Designing a nanobody against a DUF4440 domain-containing protein

The target is a DUF4440 domain-containing protein from Pseudomonadota: MTEKKIAEGPHLAEILALETKVWEALVAGDPEADGRLLSEDFLGVYPSGFSDKAGHCGQLKDGPVMAQYRLSDAQLRIITERAALLSYRARYCPAGSGHWQVMLISSLWEESTAGWINTFSQDTPETGA

The starting nanobody, numbered sequentially along its chain, is: EVQLVESGGGLVQAGGSLRLSCAASGFTFSSYDMDWYRQAPGKQRVVVASIFDYGSATYSNSVKGRFTISRDNAKNTVYLQMNSLKPEDTAVYYCAAADPRSRSGGPDYWGQGTQVTVSS

Structure prediction before any mutation:
């Protein structure tokens, strides 16, 4: 039996703004901005395989990886007063591409002494219908 | 009928500033992401700034720190404040509108463009 949320937590707008900063770092090609938002034990679960903080930041070594993005249909699940799961649809255009792609993304945000930090993210390609 | 009408382009010296405006009508402005694109001679049209329906903005590396996009939902208008202009900013600038929930993800509507020319 799943326990109900029992504590006050962050609002959707707060967590979505943090997620947007990760996307801004990908558009800017800024590995320091990206890394400040990821925990040292960050786990990424991607179609290409598992990744970590070094891998996520390292994709930016040669510059931006995204040209443009649009986030929609965001939903927030409060896990505890210090942990929330954000799920949303991302439409994006990789840097140097004229082609848009779509994923459903879930990101776990946890509050630390230094602020909210992204500890887990999973990308699910949206299958065509 | 959807219209996007850009204004504020012109000739400016390097180091100067311009503010572009785009007046929108014919759609629910507050529900759309708004973009500024530019196309330099002989180049592809590229996005330089976007402002989302929820208010956050993003910028290309070439303009970050110099350009600021903003929107006024009460006036159905999006702006691009361009500071510290360089000759390489010379281009036709286009306003575009995109429904973030659409299948394509890209802009649904385009303005006719406004010329910005930055002289040395």
């Amino acid at each position: 039996m799943t326990e109900k949320k029992i504590a006050e937590g962050p609002h959707l707008a707060e967590i979505l703004a943090l997620e947007t900063k990760v996307w801004e770092a990908l558009v800017a090609g800024d590995p320091e901005a990206d890394g400040r938002l990821l925990s040292e034990d960050f786990l990424g679960v991607y179609p290409s395989g598992f990744s970590d903080k070094a891998g996520h930041c390292g994709q930016l070594k040669d510059g931006p990886v995204m040209a443009q993005y649009r986030l929609s249909d965001a939903q927030l699940r409060i896990i505890t007063e210090r942990a929330a799961l954000l799920s949303y649809r991302a439409r994006y255009c990789p840097a140097g591409s004229g082609h848009w792609q779509v994923m459903l993304i879930s990101s776990l945000w946890e509050e630390s002494t230094a602020g909210w930090i992204n500890t887990f993210s999973q990308d699910t390609p949206e299958t065509g219908a | 009928e959807v219209q996007l009408v850009e204004s504020g382009g012109g000739l400016v010296q390097a180091g100067g500033s311009l503010r572009l405006s785009c007046a929108a009508s014919g759609f629910t402005f507050s529900s759309y992401d708004m973009d500024w694109y530019r196309q330099a001679p002989g180049k592809q049209r590229v996005v330089v700034a976007s402002i989302f329906d929820y208010g956050s903005a993003t910028y290309s590396n070439s303009v970050k720190g110099r350009f600021t996009i903003s929107r006024d939902n009460a006036k159905n208008t999006v702006y691009l404040q361009m500071n510290s202009l360089k000759p390489e900013d010379t281009a036709v600038y286009y306003c575009a509108a995109a429904d973030p929930r659409s299948r394509s993800g890209g802009p649904d509507y385009w303005g006719q463009g406004t010329q910005v020319t930055v002289s040395s």

All structures and all effects of sequence changes described here are predicted by a model, not measured.

The first change, G105F, replaces a glycine in the binder's CDR3, whose contacts are unknown because the model cannot reliably place the starting nanobody. With G105F, the binder is predicted to grip the target better. It now takes a defined position, with F105 against target W100, and the pairing of aromatic rings probably supplies an anchor that glycine cannot. This variant becomes the working design.

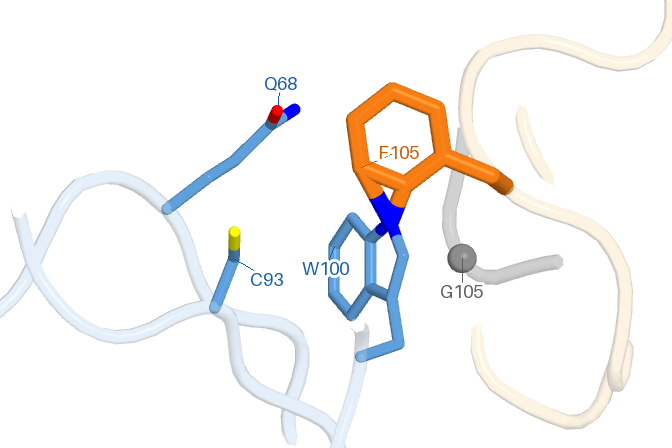
G105F near target Q68, C93 and W100, with the old binder laid onto the new pose, the old residue gray, the new one orange and target residues blue. The close-ups each come from a single predicted structure, whose polar contacts are dashed; the text follows the consensus of the predictions, so the two can differ.

R101N replaces a CDR3 arginine that forms a salt bridge with target D73. Per the model, it probably impairs recognition of the target severely. No reliable pose remains, suggesting that this design depends on a charge pair that neutral asparagine cannot make. R101 stays.

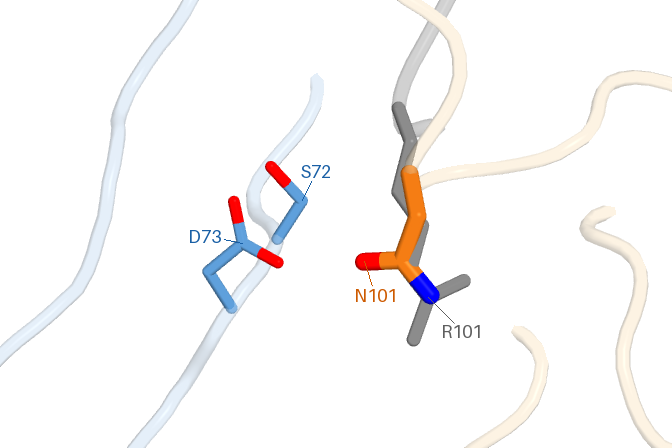
R101N beside target S72 and D73.

Y54E alters a CDR2 tyrosine that rests on L16 and hydrogen-bonds to T20, both in a target helix. For this variant, predicted affinity falls far below that of the working design. The model cannot place the binder, probably because glutamate puts a charge where a ring covered a hydrophobic side chain.

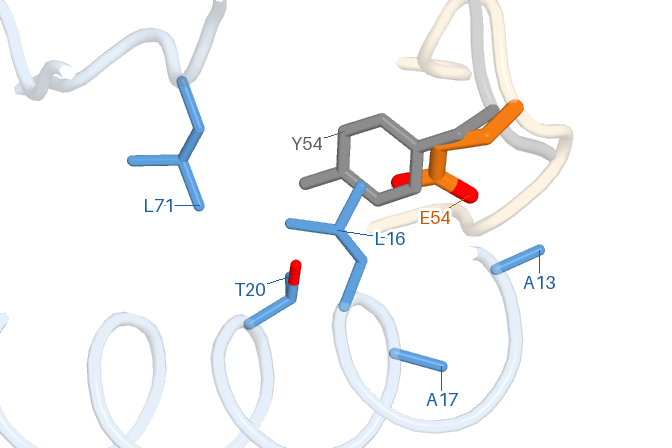
Y54E laid onto the earlier pose, near target L16, T20 and L71.

D33V removes a CDR1 aspartate that forms a salt bridge with target R70. With D33V in place, modelled binding falls sharply and the pose becomes uncertain. The likely cause is that valine offers the arginine neither a countercharge nor side-chain hydrogen bonds.

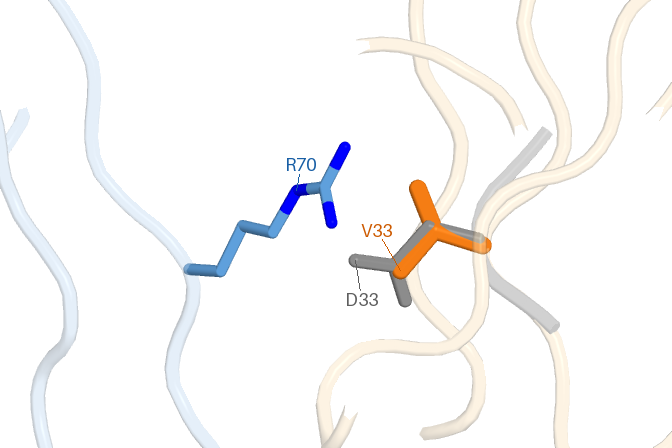
D33V beside target R70.

Y54L puts leucine in place of the tyrosine contacting target L16 and T20. With this change, the binder is expected to grip the target far worse, and it has no settled position. Hydrophobicity alone seems insufficient, since leucine lacks both the flat ring and the hydroxyl.

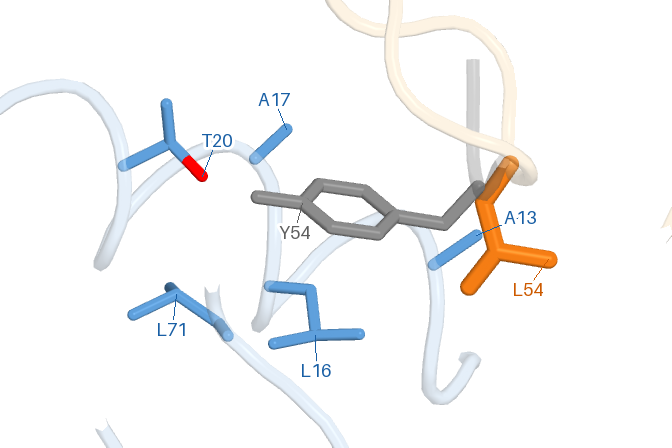
Y54L laid onto the earlier pose, near target L16, T20 and L71.

A98V enlarges a CDR3 alanine lying against target R70. Per the model, it probably enhances recognition. V98 keeps that contact, while binder D33 now packs against target R70, binder P100 meets target S72, and binder R101 gains a backbone hydrogen bond to target R91. The extra methyl groups may fill space beside the arginine and settle the neighboring loops. A98V joins G105F in the working design.

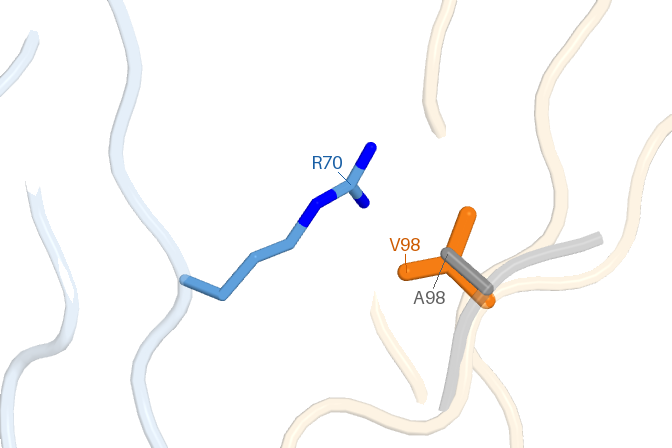
A98V beside target R70.

R103K exchanges a CDR3 arginine that only grazes target R91 and V102. For this variant, predicted affinity stays about level. Binder K103 and F105 both gain packing against target R91, to no evident benefit. The position appears to accept either long, basic side chain, and the working design keeps R103.

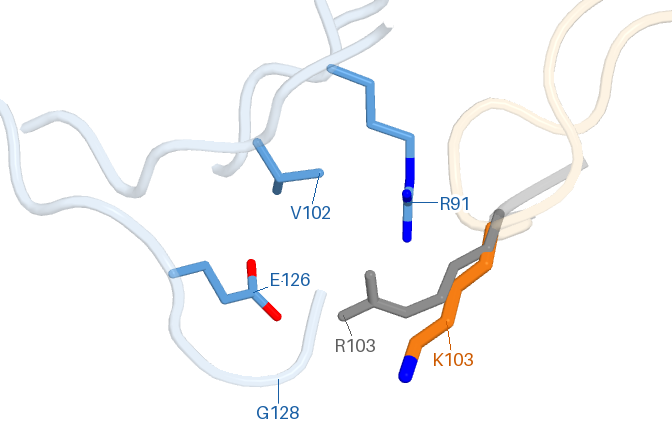
R103K among target R91, V102, E126 and G128.

Y54T shortens the CDR2 tyrosine, which now touches target L71 as well as L16 and still hydrogen-bonds to T20. With Y54T in place, computed binding drops steeply and no dependable pose emerges. Threonine has a hydroxyl, but is probably too short to reach the same partner or cover the leucines.

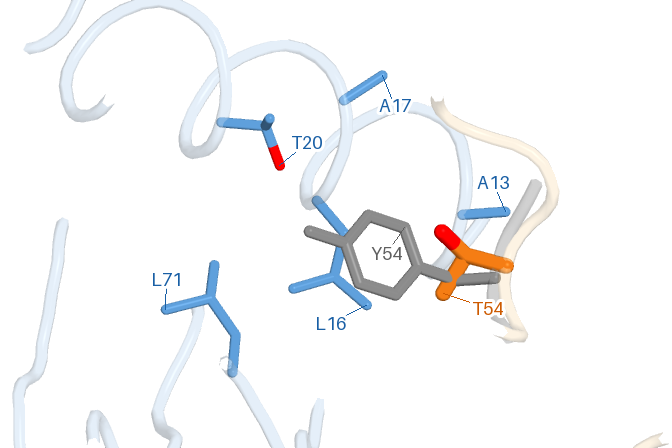
Y54T laid onto the earlier pose, near target L16, T20 and L71.

R101N is next made in the design carrying V98, where the arginine has a backbone hydrogen bond to target R91. This binder is predicted to grip the target worse. N101 hydrogen-bonds to the backbone of target D73, binder S56 and F105 gain packing on target T20 and R91 respectively, and binder T58 trades packing for a hydrogen bond with target E24. However, binder D33 and P100 lose their packing on target R70 and S72, which may outweigh those gains. The change is dropped.

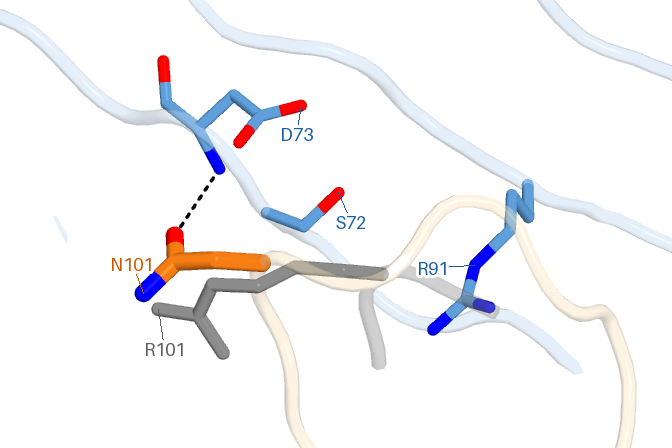
R101N near target S72, D73 and R91.

P100E replaces a CDR3 proline that sits against target S72 and makes backbone hydrogen bonds to target S72 and R91. Per the model, it probably impairs recognition greatly, leaving the binder's position unresolved. Proline's rigid ring may hold the loop in shape for bonding to the target's strands, which flexible glutamate would do poorly.

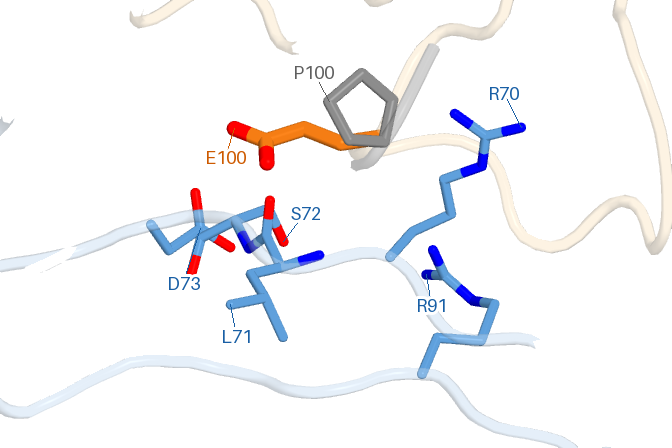
P100E laid onto the earlier pose, near target S72, D73 and R91.

D35R reverses the charge of the other CDR1 aspartate paired with target R70. For this variant, expected affinity falls far below the working design's, and no convincing complex forms. A bulky positive group facing the target's arginine probably turns attraction into repulsion.

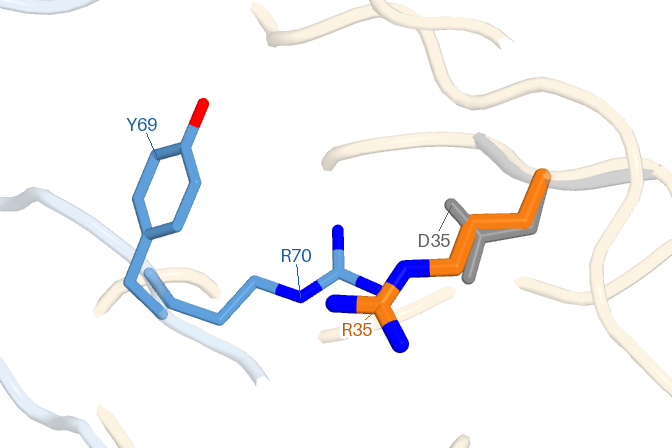
D35R laid onto the earlier pose, beside target Y69 and R70.

F105I swaps the CDR3 ring resting on target W100 for a branched aliphatic side chain. With F105I in place, predicted binding falls heavily. As with the original glycine, the model finds no reliable pose, suggesting that the tryptophan needs a broad aromatic partner.

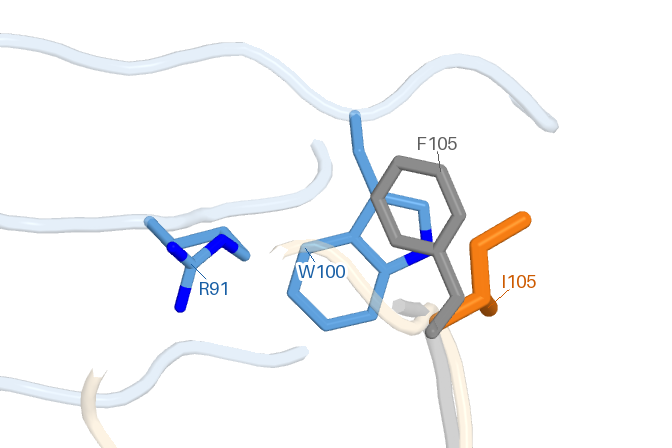
F105I laid onto the earlier pose, near target R91 and W100.

D33E lengthens the CDR1 aspartate that both packs against target R70 and pairs with its charge. With this change, the modelled binder grips the target worse. E33 makes no consistent contact, binder D35 loses its salt bridge to target R70, and binder S102 loses its backbone hydrogen bond to target R91, although binder G106 gains one to target R70. Since the charge is unchanged, the extra methylene probably upsets a close fit. D33 stays.

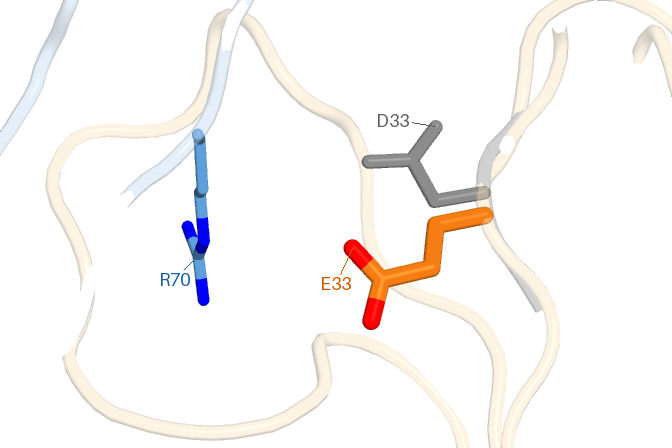
D33E beside target R70.

D53Y replaces a CDR2 aspartate that has no stable contact with the target. Per the model, it probably enhances recognition. Y53 brushes target L16, L71, S72, D73 and A74, contacts too light to explain the gain firmly. The ring may cover a shallow patch, or removing a negative charge near target D73 may help. The working design is now D53Y+A98V+G105F.

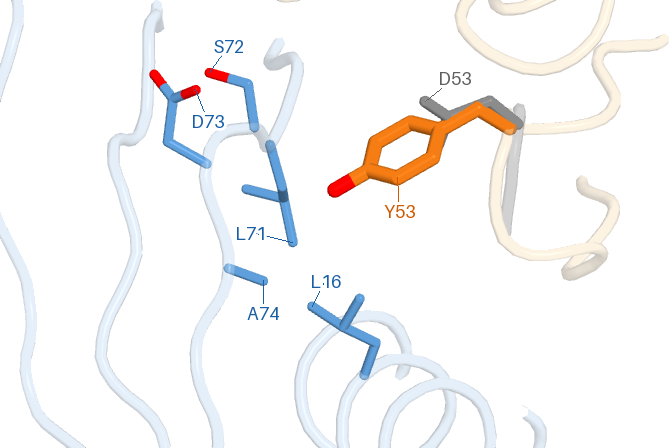
D53Y among target L16, L71, S72, D73 and A74.

Y53P puts proline in place of the new tyrosine skimming that patch. For this variant, predicted affinity falls sharply and the pose is no longer defined. Because aspartate supports a pose without steady contacts, lost contact alone is an unlikely cause. Proline more probably distorts CDR2 and displaces binder Y54.

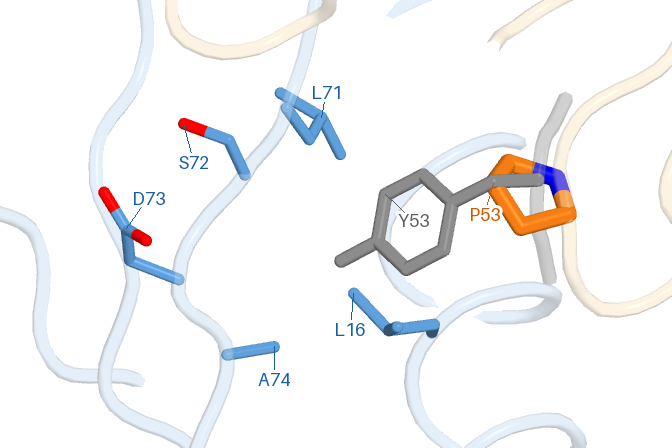
Y53P laid onto the earlier pose, near target L16, L71 and D73.

Y54H substitutes a smaller aromatic ring for the tyrosine on target L16 and T20. With Y54H in place, computed binding falls a long way, and the binder cannot be placed with confidence. Taken with the glutamate, leucine and threonine variants, this suggests that the site needs tyrosine's combination of ring, reach and hydroxyl.

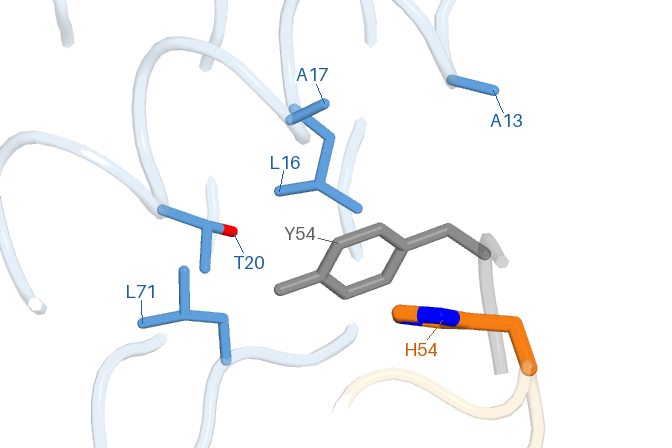
Y54H near target A13, L16, A17, T20 and L71.

F105W enlarges the CDR3 phenylalanine, which now lies against target R91 and W100. With this change, the binder is predicted to grip the target about the same. W105 keeps the packing on target W100 but not on R91, while binder R103 picks up target A129. Either aromatic side chain seems to serve, and F105 is retained.

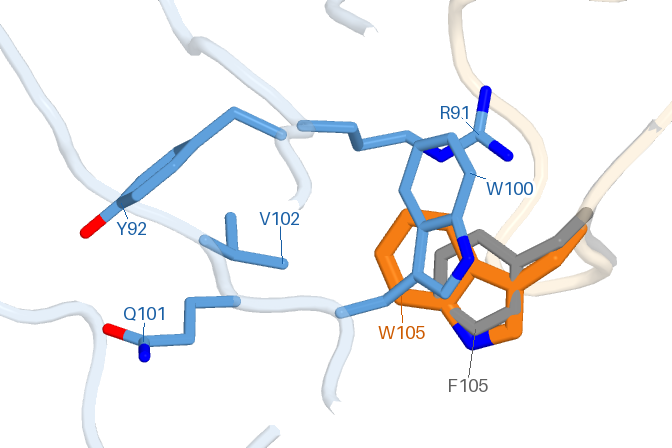
F105W near target R91, W100 and V102.

R101N is now made in the design carrying Y53, where the arginine only skims target S72, D73 and R91. Per the model, it probably leaves recognition intact. N101 hydrogen-bonds to the backbone of target D73, and binder F52 gains packing on target R70. The same change has thus gone from very costly to costly to neutral, perhaps because the interface relies less on this arginine as other positions improve. With no gain, R101 stays.

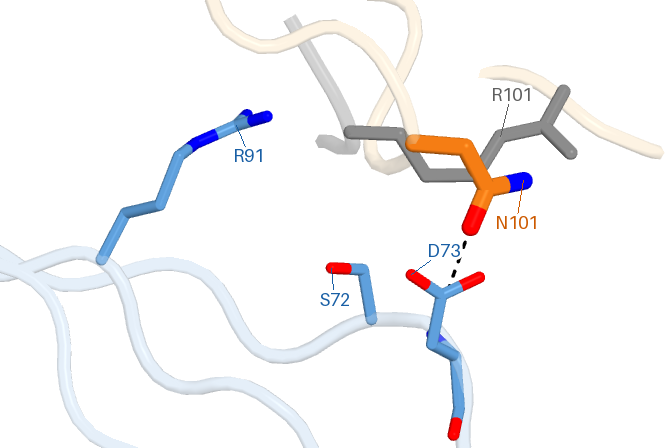
R101N beside target S72, D73 and R91.

The best design overall is D53Y+A98V+G105F, which has a confidently modelled interface and is predicted to bind far better than the starting nanobody: EVQLVESGGGLVQAGGSLRLSCAASGFTFSSYDMDWYRQAPGKQRVVVASIFYYGSATYSNSVKGRFTISRDNAKNTVYLQMNSLKPEDTAVYYCAAVDPRSRSFGPDYWGQGTQVTVSS

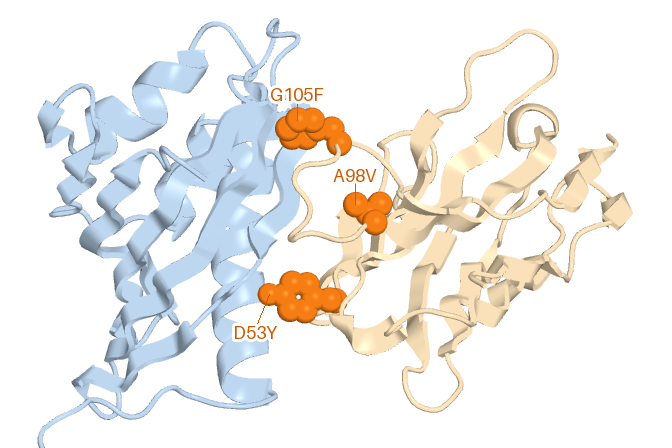
The final complex, with the target pale blue, the binder pale orange and the side chains changed by D53Y+A98V+G105F as orange spheres.

The predictions favor a binder that engages this target with all three CDRs. Around target R70, they favor short acidic side chains at binder positions 33 and 35, supported by valine at 98. Against target L16 and T20, they favor tyrosine at binder position 54, with binder F52 and T58 extending the contact along the helix and tyrosine preferred to aspartate at 53. In CDR3, they favor proline at 100, where the loop makes backbone hydrogen bonds to target S72 and R91, and phenylalanine or tryptophan at 105 to meet target W100.

Binder position 103 accepts lysine, while 101 accepts asparagine only once all three retained changes are present. The predictions argue against lengthening or neutralizing binder D33, reversing the charge at 35, putting proline at 53, replacing Y54 or P100, and leaving 105 without an aromatic ring. At the positions that carry this interface, matching charge or hydrophobicity appears insufficient unless the side chain's shape also fits.